# Changing a nanobody at its interface with a deazaflavin-dependent oxidoreductase

The target was a nitroreductase family deazaflavin-dependent oxidoreductase from Nocardiaceae, possibly one domain of it: MRRPRSRTVSQSPVPNPYGTPSTSGPRPIGRFQQVVNAVVRTLLRAPVLGPVVGRRLLILHVVGRKTGRVFDIPLAYTRHDGALLIGTAVRPWVRNLRPGTPVQVSMGGPRRTAEAEVFTDEAEVMRLFEIIARDNPRNAEYNGIGFASDGSPNKADIYQTWRAGGAVIRLTLR

The starting binder was a nanobody (VHH): EVQLVESGGGVVQPGGSLRLSCVASRIDFEDSRMAWYRQTPGNQRDWLATINSYDYTMYADSVKGRFTVSRDNAKNTVYLQMNSLRPEDTALYYCRDDTNGYWGQGTLVTVSS

Residues are numbered sequentially along each chain, not by an antibody scheme. All structures, and every verdict on whether a change helped, hurt or preserved binding, were computed rather than measured.

The site was rich in charge. The binder's CDR1 and CDR2 met the target's helical R55 and R56, while CDR3 lay along target R79 to G82, where a strand runs into a loop. CDR2 and the framework also covered target R134, D135 and P137 and a loop spanning F147 to P153. Each trial altered the baseline, meaning the best design so far.

## Trial 1: D98Y/N100G

In CDR3, binder D98 made backbone hydrogen bonds with target H80 and D81, while N100 only grazed target D81 and G82. When it came to D98Y/N100G, predicted binding got worse. No reliable binding geometry emerged. A bulky ring or a flexible glycine could have unsettled the loop, but their effects were not separated.

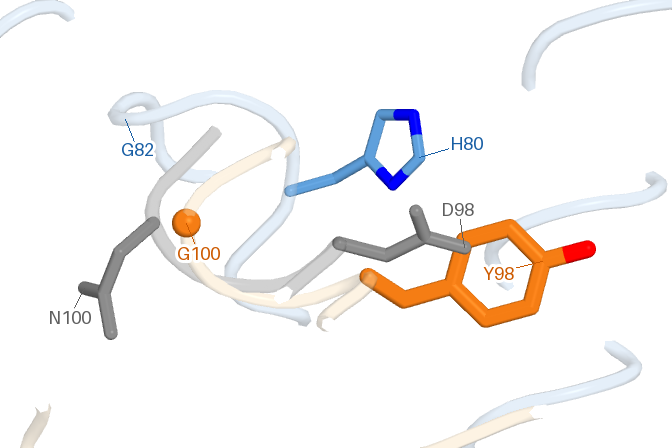
D98Y/N100G near target H80 and G82, with old side chains gray, new ones orange and target residues blue. Each close-up shows one of several predicted models, with close polar atoms joined by dashes; some don't hold up in repeat predictions, and the text doesn't count them.

## Trial 2: T99D

Binder T99 rested against target R79 and formed backbone hydrogen bonds with target D81 and G82. Swapping in T99D left a weaker predicted binder, whose placement was uncertain. Aspartate may have suffered from the nearby negative charge of target D81.

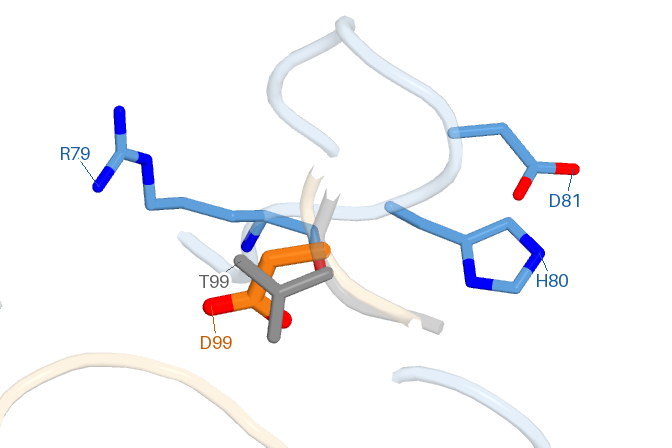
T99D beside target R79, H80 and D81.

## Trial 3: S53R/R96V

Binder S53 hydrogen-bonded to target R56, and binder R96 formed a salt bridge with target D81. The calculations indicated that S53R/R96V disfavored complex formation. The model settled on no convincing arrangement. Placing one arginine beside another and removing a salt bridge were both plausible costs.

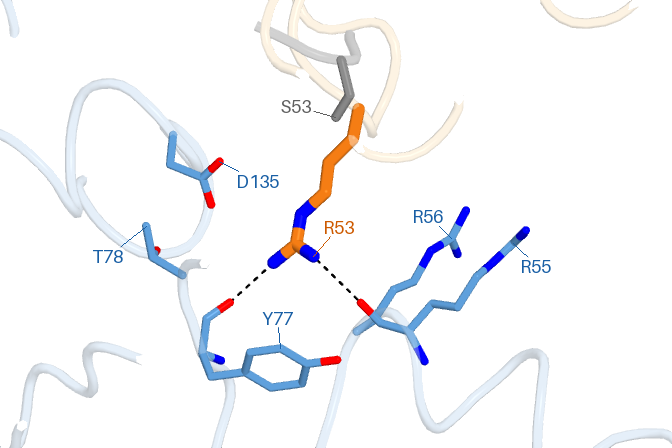
S53R among target R55, R56, Y77, T78 and D135.

## Trial 4: D98L

This change returned to binder D98, whose backbone bonded to target H80 and D81. The binder with D98L was predicted to underperform the baseline, and could not be placed with confidence. Leucine keeps the same backbone groups, so aspartate may have mattered indirectly, by shaping CDR3.

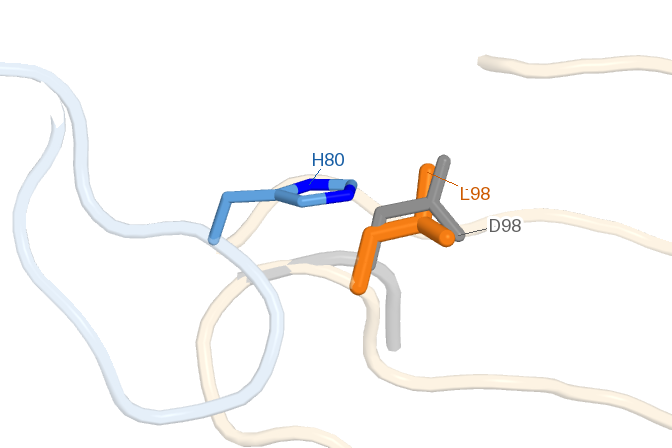
D98L next to target H80.

## Trial 5: S53E

S53E replaced the binder's small hydrogen-bonding partner for target R56 with an acid. Here, predicted binding got worse, and no dependable complex was found. Since variants of both charges had now lost, the position may have had little room for a long side chain, though S53R was never tested alone.

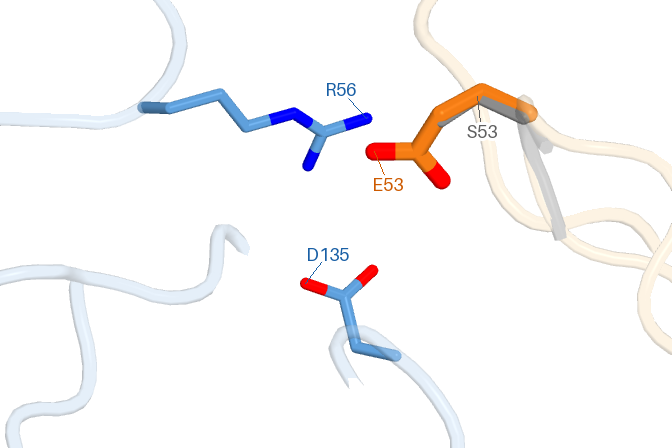
S53E laid onto the earlier design's pose, near target R56 and D135.

## Trial 6: D28Y

Binder D28, in CDR1, formed a salt bridge with target R55. Swapping in D28Y gave a weaker computed binder with no clear seat on the target. Tyrosine can lie against arginine, but apparently did not make up for the lost charge pair.

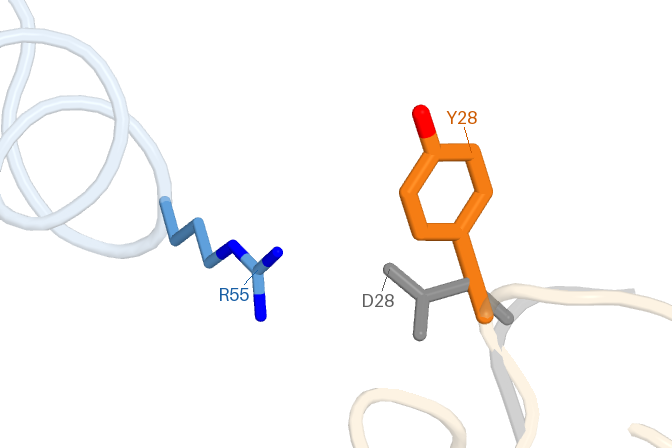
D28Y laid onto the earlier design's pose, beside target R55.

## Trial 7: M58Y

Binder M58, in CDR2, nestled against target R134, F147 and P153. The calculations indicated that M58Y strongly favored complex formation, and it became the baseline.

Y58 touched target R134, F147 and G151 and added a hydrogen bond to the backbone of R134. The gain probably came from combining a broad ring for packing with a polar group that could anchor it.

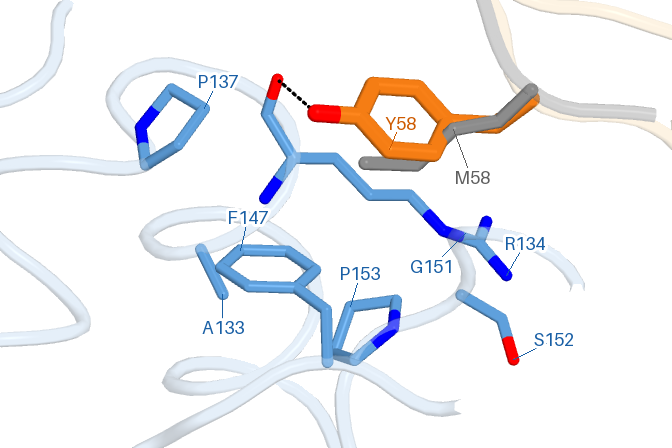
M58Y among target A133, R134, P137, F147 and G151 to P153.

## Trial 8: T99V

Binder T99 still leaned on target R79 and paired its backbone with target D81 and G82. The binder with T99V was predicted to fall far short of the baseline. Its position on the target was unresolved. Valine closely resembles threonine in shape, and the contacts did not explain so large a loss.

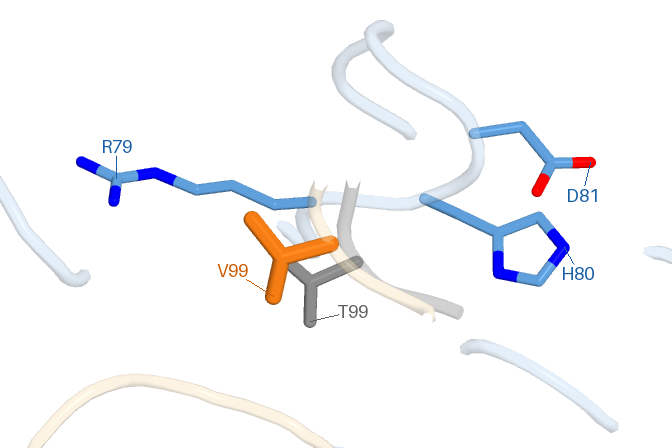
T99V beside target R79, H80 and D81.

## Trial 9: D31L/D55G

In this baseline, binder D31 lay against target R55 and formed salt bridges with both R55 and R56. Binder D55 had no steady target contact. With D31L/D55G, predicted binding got better, and both changes were carried forward.

L31 kept the packing against target R55 without the salt bridges, and G55 remained out of steady contact. Leucine may have suited the hydrocarbon stem of arginine, or glycine may have relaxed CDR2. Neither change could be credited alone.

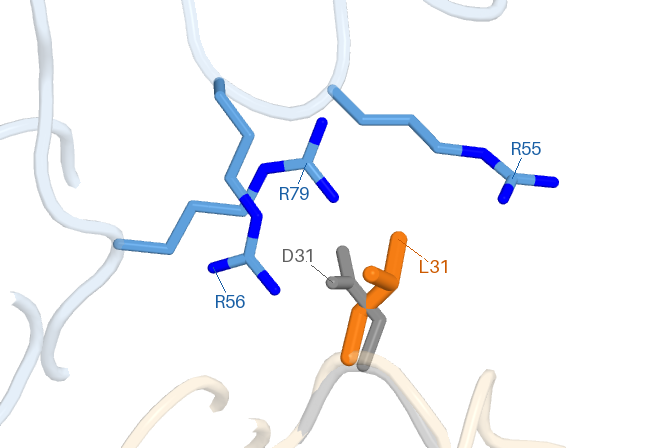
D31L near target R55, R56 and R79.

## Trial 10: Y58D

Binder Y58 now contacted target R134 and G151 and hydrogen-bonded to the R134 backbone. Swapping in Y58D left a much weaker predicted binder, with no trustworthy pose. Despite its charge being opposite to that of R134, aspartate was probably too short to replace the ring.

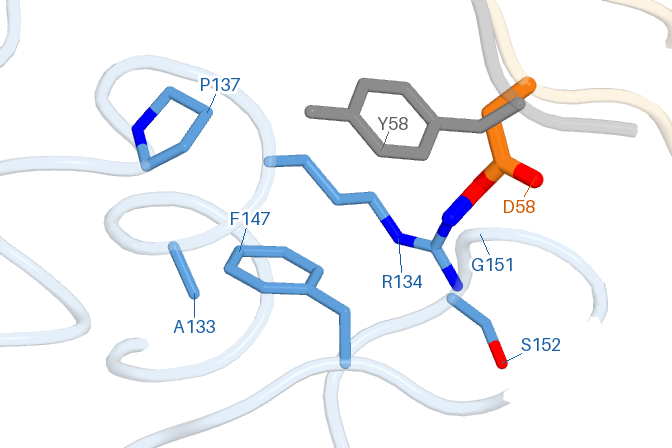
Y58D among target A133, R134, P137, F147, G151 and S152.

## Trial 11: L31D/Y58M

These reversions replaced binder L31, which touched target R55, and binder Y58, which engaged target R134 and G151. The calculations indicated that L31D/Y58M strongly disfavored complex formation. No credible docking remained. The variant differed from the start only by D55G, so glycine could not sustain the gains by itself. Losing the tyrosine likely contributed.

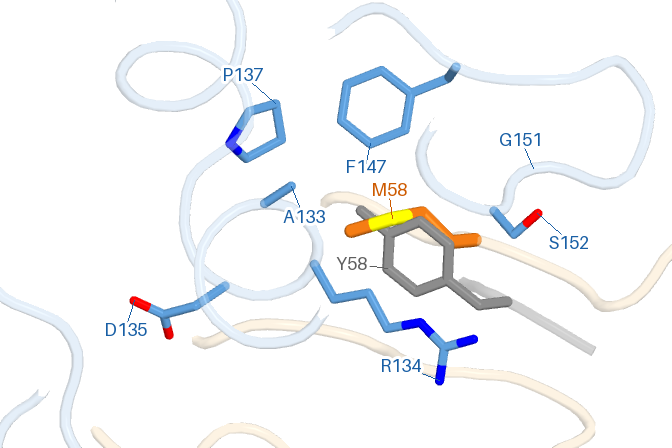
Y58M near target A133 to D135, P137, F147, G151 and S152.

## Trial 12: T99V

T99V was tried again, now with L31 and G55 present, while binder T99 had the same contacts with target R79, D81 and G82. This binder was predicted to outbind the baseline, and replaced it.

V99 preserved both the packing and the backbone hydrogen bonds. A methyl in place of a hydroxyl might suit the stem of target R79, but that would not explain the loss in trial 8. The effect seemed to depend on the rest of the binder, or on uncertainty in the prediction.

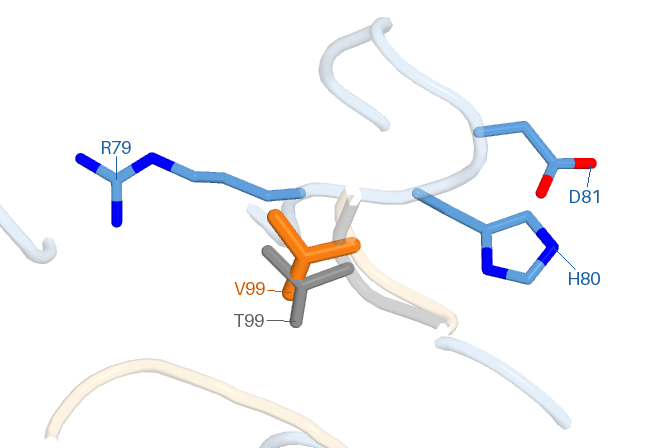
T99V in the later baseline, beside target R79, H80 and D81.

## Trial 13: R33Y

Binder R33 hydrogen-bonded to target H80 and the backbone of R79, and lay against target D135 in a salt bridge. When it came to R33Y, predicted binding got much worse, and the binder had no well-defined placement. Neutral tyrosine probably could not link these two parts of the site as arginine had, with its charge and several hydrogen-bond donors.

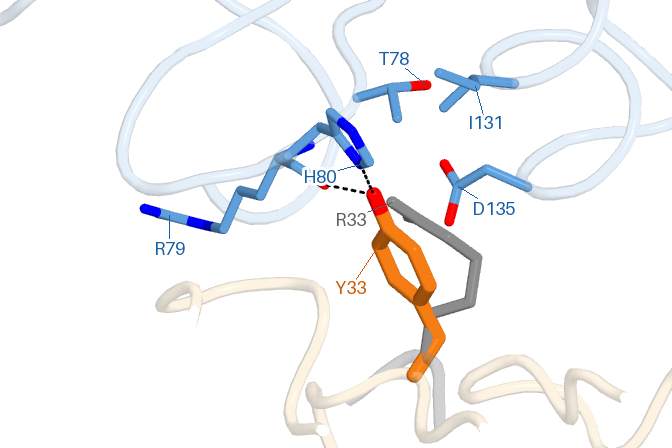
R33Y among target T78, R79, H80, I131 and D135.

## Trial 14: L31E/N52E

Binder L31 rested on target R55, and binder N52 hydrogen-bonded to the backbone of target R134 and D135. Swapping in L31E/N52E gave a far weaker computed binder, without a convincing complex. Glutamate at 52 would lack asparagine's side-chain donor and bring negative charge near D135, though the change at 31 may have shared the blame.

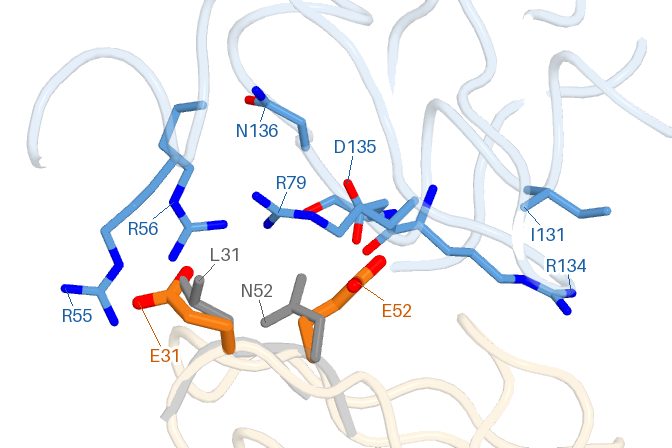
L31E/N52E laid onto the earlier design's pose, near target R55, R56, R79, I131 and R134 to N136.

## Trial 15: Y58H

Y58H put a smaller ring in place of the binder tyrosine that touched target G151 and R134 and bonded to the R134 backbone. The calculations indicated that this strongly disfavored complex formation.

H58 still touched R134, but hydrogen-bonded to the backbone of G151 instead. Elsewhere, binder W47 lost its packing against target R134, and binder D98 lost its hydrogen bond to target H80. The shorter ring may have shifted how the whole binder sat.

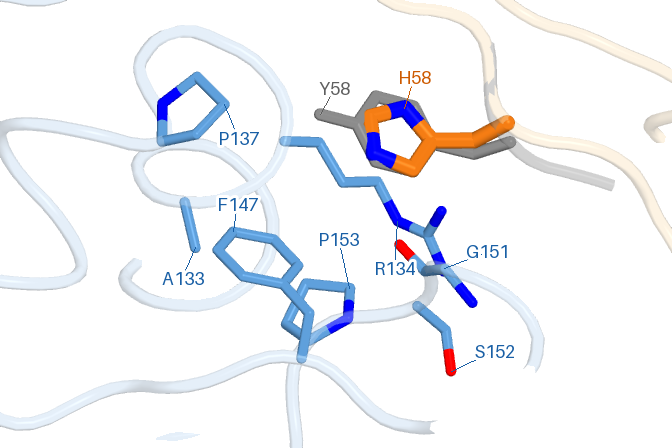
Y58H among target A133, R134, P137, F147 and G151 to P153.

## Trial 16: Y54F/Y56H

Binder Y54 lay against target R56 and hydrogen-bonded to it, while binder Y56 covered target P137. The binder with Y54F/Y56H was predicted to trail the baseline by a wide margin.

Both new rings kept their packing partners, but F54, lacking a hydroxyl, lost the hydrogen bond. That loss or histidine's smaller surface against the proline could have been responsible.

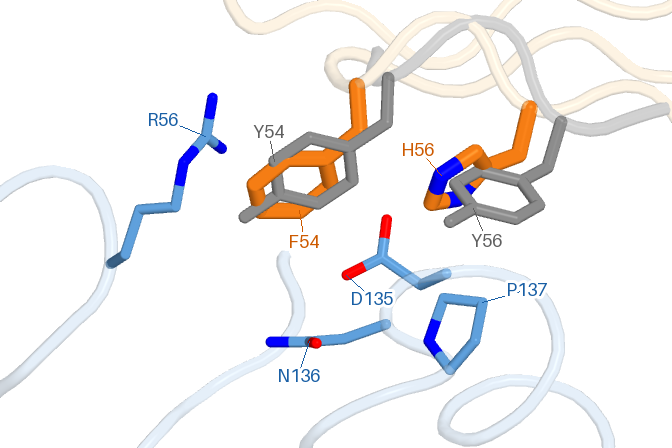
Y54F/Y56H near target R56, D135, N136 and P137.

## The final design

The best design came from trial 12 and carried D31L/D55G/M58Y/T99V: EVQLVESGGGVVQPGGSLRLSCVASRIDFELSRMAWYRQTPGNQRDWLATINSYGYTYYADSVKGRFTVSRDNAKNTVYLQMNSLRPEDTALYYCRDDVNGYWGQGTLVTVSS

Its predicted binding was far better than that of the start, and its interface was modelled with confidence.

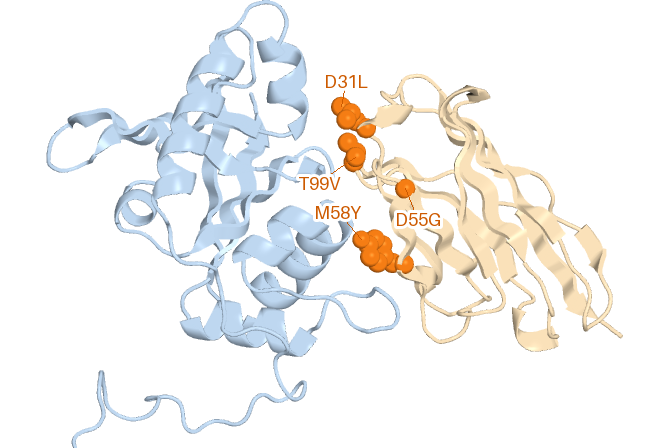
The whole final complex, with the target pale blue, the binder pale orange and side chains that differ from the start as orange spheres.

## What this target wants from a binder

The predictions most clearly favored tyrosine at binder position 58, lying against target R134 and G151 and bonding to the R134 backbone. Methionine, aspartate and histidine all did much worse.

They also favored keeping the binder's polar network: D28 for target R55, small S53 for target R56, and R33 for target R79, H80 and D135. In CDR3, D98 was preferred to leucine, although its contacts ran through the backbone. Support for binder N52, Y54, Y56 and R96 came only from paired changes. Framework W47 and K64 contacted target R134 and D150 but were never varied.

Leucine at 31 was favored together with glycine at 55, and valine at 99 only once that pair was present. The predictions argued against adding acids merely because a target arginine was close: every variant that introduced aspartate or glutamate lost.